Substitutions in an antibody Fv designed against a MazF family transcriptional regulator

Target sequence: MRKLRKGDVVLFPFPYTDLSNSKLRPCLVISNEMSEDILLSQITSKKVSGDLFSVHLNESDTEQGSLEIESYVRINMLFTANKNLVKKIICKVKKHKYKEIIEKLVKLVS

Starting Fv sequence: VH: EVQLVQSGAEVKKPGASVKVSCKASGYTFTDNEMHWVRQAPGQGLEWIGGINPKSGTTKYRQKFQGRVTMTADTSTSTVYMELSSLRSEDTAVYYCARYSNIESLEHSVIGLDVWGQGTLVTVSS VL: DVQVTQSPSSLSASVGDRVTITCRSSQSLLDSQGYDSLSWYLHKPGKAPQLLIYEADSRASGVPDRFSGSGSGTDFTLTISSLQPEDFATYYCMQDLQTPWTFGQGTKVEIK

Backbone model:
Amino acid sequence: MRKLRKGDVVLFPFPYTDLSNSKLRPCLVISNEMSEDILLSQITSKKVSGDLFSVHLNESDTEQGSLEIESYVRINMLFTANKNLVKKIICKVKKHKYKEIIEKLVKLVS
Amino acid sequence: EVQLVQSGAEVKKPGASVKVSCKASGYTFTDNEMHWVRQAPGQGLEWIGGINPKSGTTKYRQKFQGRVTMTADTSTSTVYMELSSLRSEDTAVYYCARYSNIESLEHSVIGLDVWGQGTLVTVSS
Amino acid sequence: DVQVTQSPSSLSASVGDRVTITCRSSQSLLDSQGYDSLSWYLHKPGKAPQLLIYEADSRASGVPDRFSGSGSGTDFTLTISSLQPEDFATYYCMQDLQTPWTFGQGTKVEIK
Repeated sequence: MRKLRKGDVVLFPFPYTDLSNSKLRPCLVISNEMSEDILLSQITSKKVSGDLFSVHLNESDTEQGSLEIESYVRINMLFTANKNLVKKIICKVKKHKYKEIIEKLVKLVS
Repeated sequence: EVQLVQSGAEVKKPGASVKVSCKASGYTFTDNEMHWVRQAPGQGLEWIGGINPKSGTTKYRQKFQGRVTMTADTSTSTVYMELSSLRSEDTAVYYCARYSNIESLEHSVIGLDVWGQGTLVTVSS
Repeated sequence: DVQVTQSPSSLSASVGDRVTITCRSSQSLLDSQGYDSLSWYLHKPGKAPQLLIYEADSRASGVPDRFSGSGSGTDFTLTISSLQPEDFATYYCMQDLQTPWTFGQGTKVEIK
């Protein structure tokens, strides 16, 4: 798998069942690699009514692949993860949409 | 094409055991849990238990604990369910089903997305 | 254990009818990531069950648009907007929030 870069959309495991498997869900890479670590933002398929912390992704917002379902970046759902847990790079968010997402995130934390 | 192929129908007497096989193809066997669900005549669907084929970890519905054993053979991509001390109420169609855990790929579903054809187990004296 | 209860147990309907089936859980099915762990299956005699809806409202691949799911927490609904001849079957909800996984008792949809 190539180096992860800002704007990549990756498939990431979230613990779920008693049987030690996980659900694989998309996340947005919002940092370059920091040694073994990356900063991720959750992507959800669920539209939350009145949610001020989500940015809609449509098919025209991605390149080098696509998400197969309507999706939202949750700018308030950030976490640091080990890059080696990433299962796959799905696609990349286009620069104009990535800039929009980061502007909202910066506004949230500044 | 993802497929689950189960072993054929069985007729058993009370007190015997049955071992049903479920052979997987078309995907990486160790990536997904395998679960077993049954339906007795005139009844609804009942979850029996599941297995993680990578680790061998199992979880069973309490009523089957001590009578059911699930195993996985990664060399043949096959899961087995053995039910012992059979009773007439164990007469049912037994299904294996794969638990899909991936949201954002070509076949993005989370749930029991691929099922075997079912195996009728009849327990009669 | 989490129990899920369907209503009605059976119904009779004509082709073209709108059909609504409800599923109620004994406790919230909302997981720590904001997803409802509730799915809907279709089952015809002699065939394997088929996944229709996962995570309360997400349509599985290849499932027609006339099937939709709704609800959150404890109350869920499966809707068939215009019943087709192939939709006469028994429908089940299932929770997979925690083991043991549990199915509703089923709703048989019969031709009127």

The site on the MazF family regulator combines nonpolar residues (Leu11, Leu24, Pro26, Ile69) with basic ones (Lys23, Arg25, Lys46). In the starting design, VH CDR-H3 lies against the nonpolar group, acidic side chains from both chains pair with the basic group, and VH CDR-H1 and CDR-H2 meet target Leu19 and Asn21. Residues are numbered sequentially along each chain, not by an antibody scheme. All structures and binding outcomes described here are computed rather than measured.

Step 1 combines VH Glu103Arg with VL Glu55Trp and is predicted to weaken binding greatly. In the baseline, meaning the best design so far, both glutamates form salt bridges with target Arg25, and VL Glu55 also pairs with Lys23. The variant cannot be placed reliably on the target. Putting positive charge and bulk in place of two acids beside basic residues is a plausible cause, but neither substitution can be singled out.

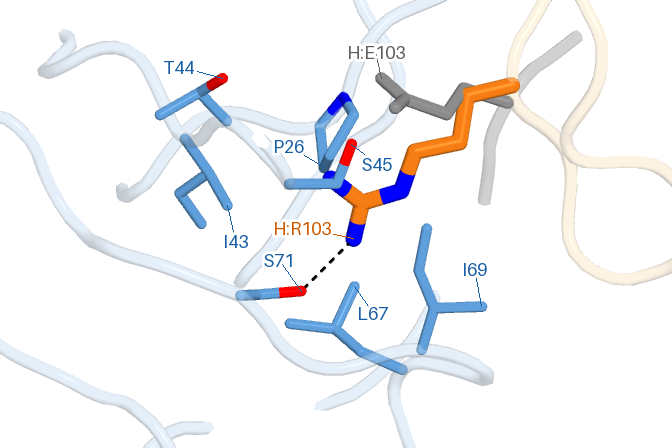
VH Glu103Arg near target Pro26, Ser45 and Ile69, with the old side chain gray, the new one orange and target residues blue. Only one of the repeated predictions is pictured each time, with dashes for its possible hydrogen bonds; the discussion ignores those that don't recur across predictions.

Step 2, VH Ser104Tyr, is predicted to strengthen binding and becomes the baseline. The serine in CDR-H3 touches only target Pro26. Tyrosine reaches target Leu11, Leu67 and Ile90, hydrogen bonds to Lys88 and pairs its backbone with that of Glu68. The ring appears to fill a hydrophobic patch that serine leaves open, outweighing the loss of hydrogen bonds from VH Glu33 and Asn52.

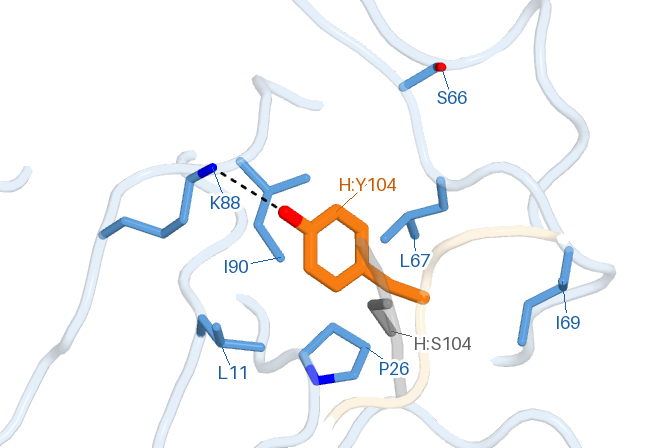
VH Ser104Tyr among target Leu11, Pro26, Leu67, Lys88 and Ile90.

In step 3, VH Glu103Asp is predicted to be neutral and is not kept. The shorter acid retains the salt bridge to target Arg25 but gives up the hydrogen bond to Ser45 and the contact with Ile69. Those two interactions seem to add little here.

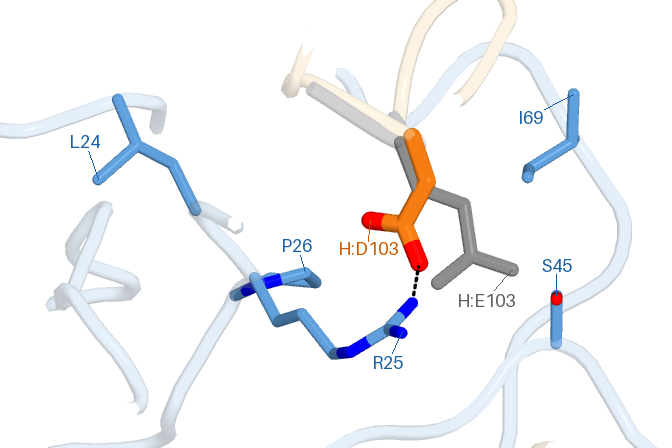
VH Glu103Asp beside target Arg25, Ser45 and Ile69.

With VH Ile102Val and VL Ser37Asp in step 4, the Fv is more likely to bind, by the model, and both are carried forward. Valine rests against target Leu11 and Leu24 as isoleucine does. In CDR-L1, aspartate turns a hydrogen bond to target Lys23 into a salt bridge. The charge pairing is an attractive explanation, although neither substitution is tested alone.

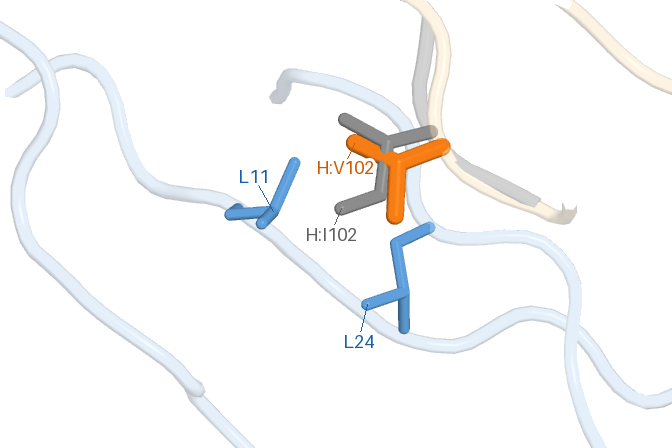
VH Ile102Val with target Leu11 and Leu24.

Step 5, VH Glu33Gly, leaves predicted binding about the same, and the baseline stands. This CDR-H1 glutamate hydrogen bonds to target Tyr16 and Thr17 and lies against Leu19 and Asn21, whereas glycine only grazes Ser20. Either these contacts matter little, or new ones compensate, such as a hydrogen bond from VH His35 to the target Ser20 backbone.

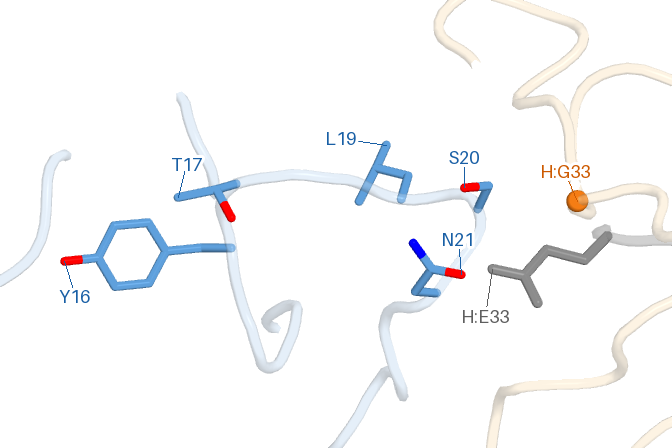
VH Glu33Gly near target Tyr16, Thr17, Leu19 and Asn21.

Step 6 pairs VH Asn101Val with VH Leu105Met and is predicted to diminish binding. Valine preserves the backbone pairing with target Leu24 and touches Ser22 and Lys23, but cannot make asparagine's hydrogen bond to the Ser22 backbone. Methionine contacts target Glu68 just as leucine does. The missing hydrogen bond may be responsible, though the two effects are not separated.

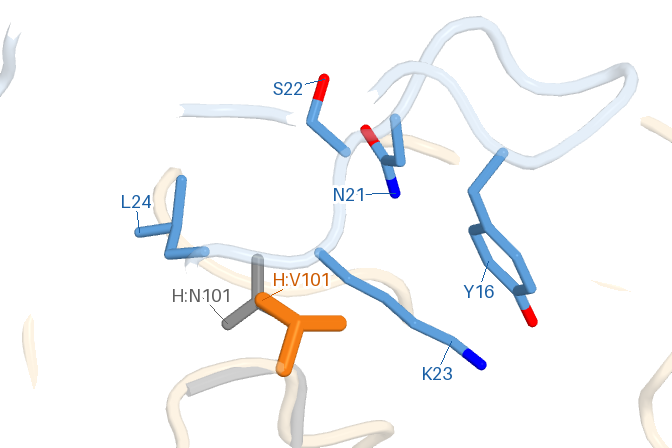
VH Asn101Val alongside target Ser22, Lys23 and Leu24.

VH Tyr104Ser and VH Glu106Arg, made together in step 7, are predicted to be deleterious. Serine keeps only the contact with target Pro26, giving up the rest of tyrosine's packing and its hydrogen bonds. Arginine removes a negative charge close to target Glu68 but loses a backbone hydrogen bond to that residue. Any electrostatic relief apparently fails to cover these losses.

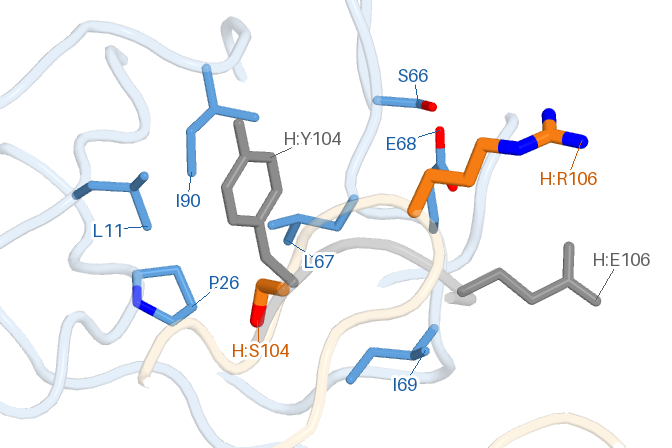
VH Tyr104Ser and Glu106Arg with target Leu11, Pro26, Leu67, Glu68 and Ile90.

Step 8, VH Glu33Asp, is predicted to be harmless but brings no gain and is not adopted. Like glycine, aspartate loses the contacts with target Tyr16, Thr17, Leu19 and Asn21 and scarcely reaches Ser20. The two results suggest that this CDR-H1 side chain is dispensable.

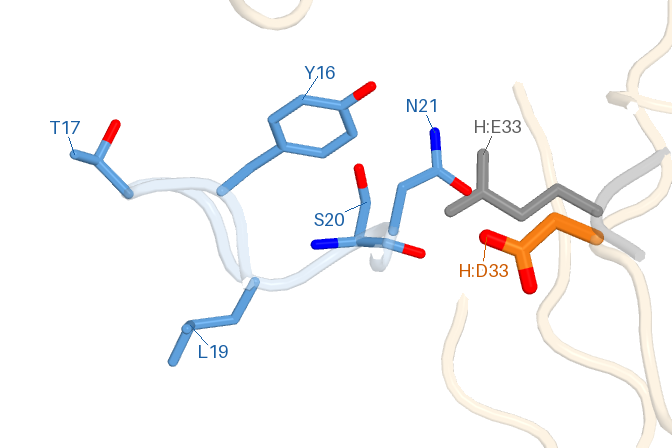
VH Glu33Asp near target Tyr16, Thr17, Leu19 and Ser20.

In step 9, VH Tyr104Thr with VH Leu105Ala makes the Fv less likely to bind, by the model. Of tyrosine's target partners, threonine retains only Leu11, and alanine falls almost out of contact with Glu68. Neighboring VH Glu106 also loses its backbone hydrogen bond to target Glu68. Shrinking both side chains probably loosens this stretch of CDR-H3.

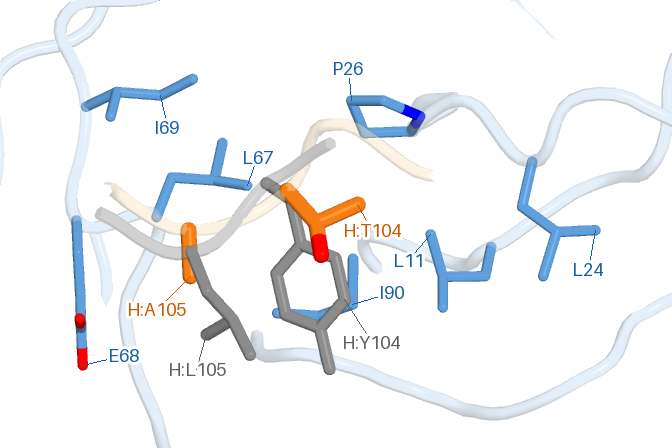
VH Tyr104Thr and Leu105Ala with target Leu11, Pro26, Glu68 and Ile69.

Step 10, VH Tyr104Ile, is predicted to weaken binding. Isoleucine maintains the packing against target Leu11, Pro26 and Ile90 and the backbone pairing with Glu68, but misses Leu67 and cannot hydrogen bond to Lys88. Hydrophobicity alone thus seems insufficient, and tyrosine's reach, its hydroxyl or both probably matter.

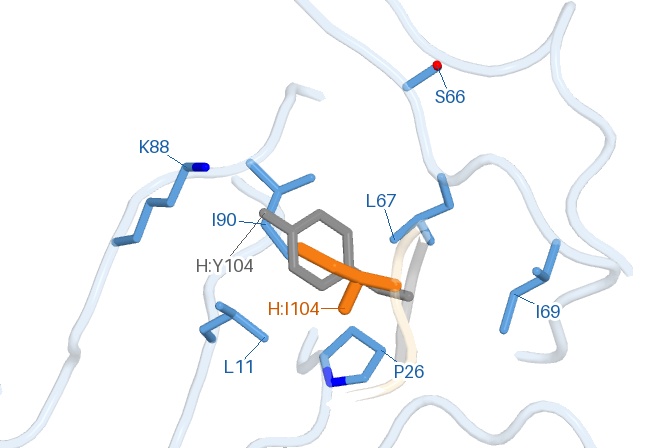
VH Tyr104Ile among target Leu11, Pro26, Leu67, Lys88 and Ile90.

The predicted effect of VH Ser55Met in step 11 is neutral, and serine stays. At this CDR-H2 position serine just brushes target Leu19, and methionine just brushes Ser20. The position appears too peripheral for a longer nonpolar side chain to help.

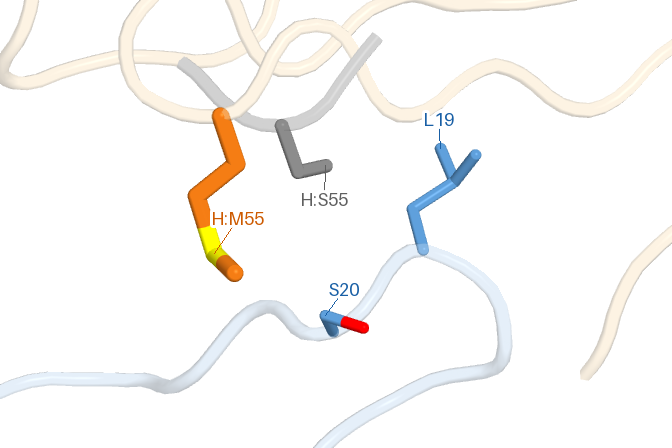
VH Ser55Met near target Leu19 and Ser20.

Step 12, VH Leu105Lys, is predicted neither to boost nor to diminish binding, so the baseline is unchanged. Both side chains lie against target Glu68. Lysine forms no salt bridge with it in the model, which illustrates that a nearby opposite charge does not guarantee an ion pair.

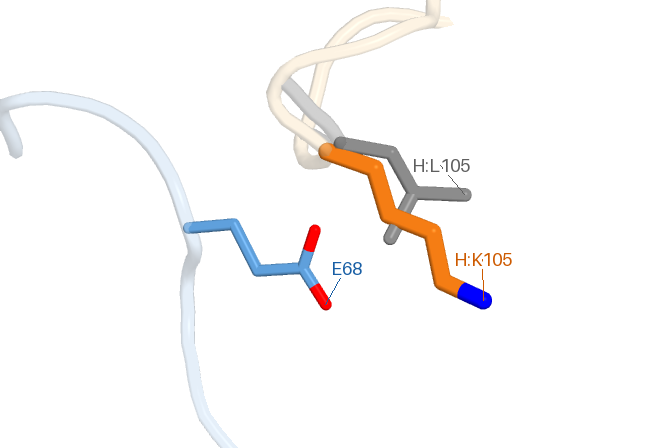
VH Leu105Lys beside target Glu68.

Step 13 joins VH Tyr104Ile to VH Ile110Gln and is predicted to be very harmful. No dependable bound structure emerges, so the new contacts are unknown. In the baseline, VH Ile110 of CDR-H3 lies against target Lys23. Because Tyr104Ile alone costs less, glutamine seems to add to the damage, perhaps because a polar amide is a poor partner for the aliphatic part of the lysine.

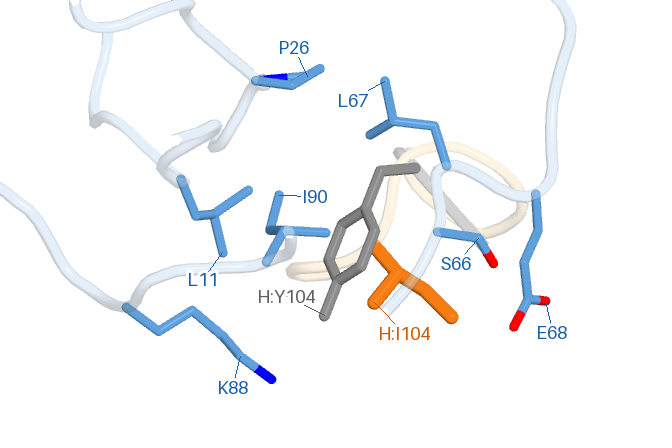
VH Tyr104Ile, overlaid on the baseline pose, with target Leu11, Leu67, Lys88 and Ile90.

In step 14, VH Val102Trp and VH Leu105Lys are predicted to diminish binding sharply. Valine sits against target Leu11 and Leu24, whereas tryptophan hardly meets Leu24, and VH Glu103 and Glu106 lose contacts with target Ile69 and Glu68, respectively. The lysine still touches Glu68 and is neutral alone. Tryptophan is therefore the likely cause, presumably being too bulky for the loop to seat properly.

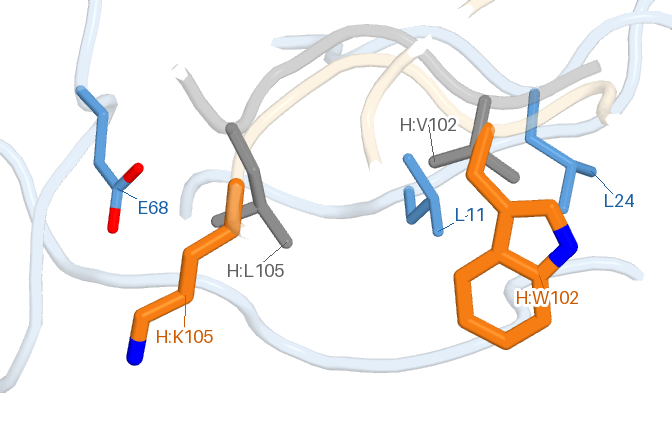
VH Val102Trp and Leu105Lys with target Leu11, Leu24 and Glu68.

Step 15, VH Asn101Asp with VH Leu105Lys, is predicted to be deleterious. The lysine again keeps its contact with target Glu68, and its neutrality alone points to the aspartate. Backbone pairing with target Leu24 survives, but the hydrogen bond to the Ser22 backbone disappears, as it does with valine. Both results fit a need for asparagine's amide, which can donate a hydrogen bond where a carboxylate cannot.

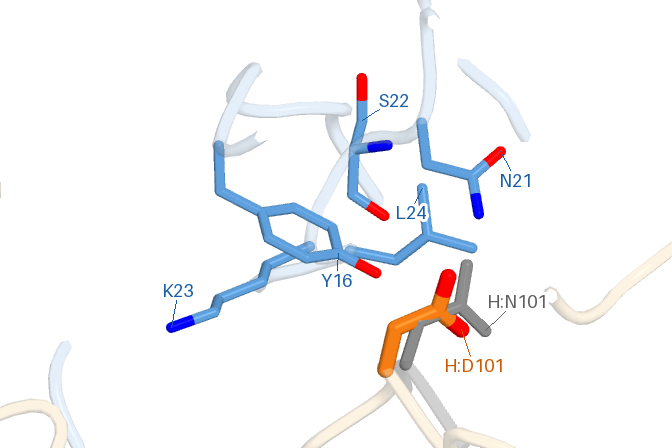
VH Asn101Asp alongside target Ser22, Lys23 and Leu24.

Step 16 combines VH Tyr99Trp with VH Glu103Gln and is predicted to boost binding, so both enter the baseline. In CDR-H3, tyrosine's contact with target Tyr16 gives way to tryptophan packing against Lys23. Glutamine loses the salt bridge to target Arg25, keeps the Ile69 contact and gains backbone pairing with Leu24. VL Asp96 acquires a salt bridge to target Lys23 and VL Tyr35 a hydrogen bond to the Ser45 backbone, while VH contacts with target Leu19 and Asn21 are lost. A closer fit around Lys23 and Leu24 may explain the gain, which cannot be assigned to either substitution alone.

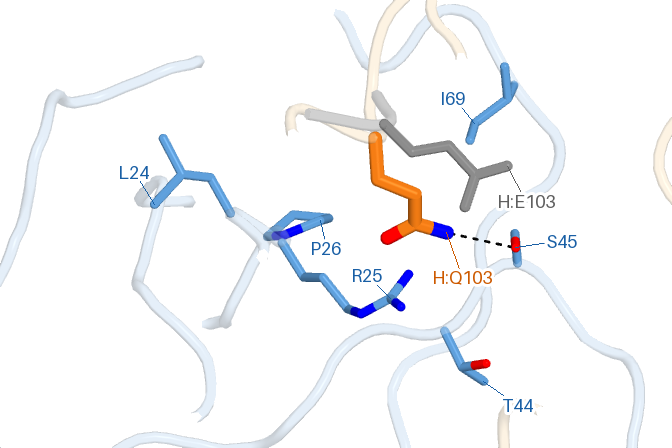
VH Glu103Gln with target Leu24, Arg25, Ser45 and Ile69.

The best design carries VH Tyr99Trp, Ile102Val, Glu103Gln and Ser104Tyr, together with VL Ser37Asp. By the model it is far more likely to bind than the starting Fv, and its interface is predicted with moderate confidence.

Final Fv sequence: VH: EVQLVQSGAEVKKPGASVKVSCKASGYTFTDNEMHWVRQAPGQGLEWIGGINPKSGTTKYRQKFQGRVTMTADTSTSTVYMELSSLRSEDTAVYYCARWSNVQYLEHSVIGLDVWGQGTLVTVSS VL: DVQVTQSPSSLSASVGDRVTITCRSSQSLLDSQGYDDLSWYLHKPGKAPQLLIYEADSRASGVPDRFSGSGSGTDFTLTISSLQPEDFATYYCMQDLQTPWTFGQGTKVEIK

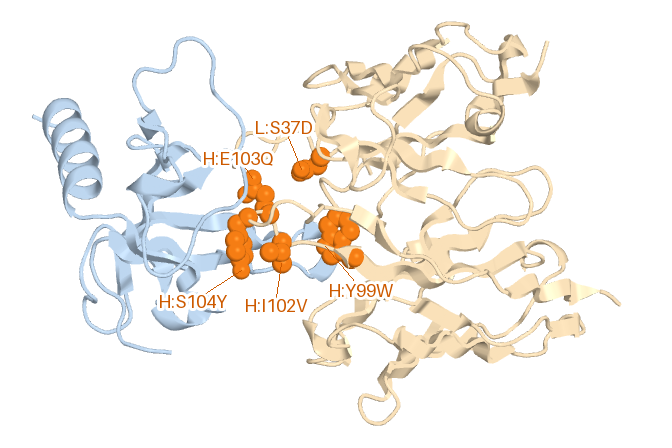
The final complex, with the target pale blue, the Fv pale orange and side chains that differ from the start as orange spheres.

Against this target, the predictions favor an interface carried by VH CDR-H3 and supported by VL. In VH, they favor asparagine at 101 to hydrogen bond with the target Ser22 backbone, a compact aliphatic residue at 102 against Leu11 and Leu24, and tyrosine at 104 to span Leu11, Pro26, Leu67 and Ile90 while reaching Lys88. Target Lys23 is best surrounded by both packing, from VH Trp99 and Ile110, and negative charge, from VL Asp37 and Asp96. VL Glu55 and Asp57 pair with target Arg25 and Lys46, though neither is tested alone. VH 103 need not be acidic, at least alongside Trp99, and VH 33, 55 and 105 tolerate the single substitutions tried. The predictions disfavor bulk at VH 102, smaller side chains at VH 104 and loss of the amide at VH 101. On the evidence of paired substitutions, they also disfavor glutamine at VH 110, and arginine at VH 103 together with tryptophan at VL 55.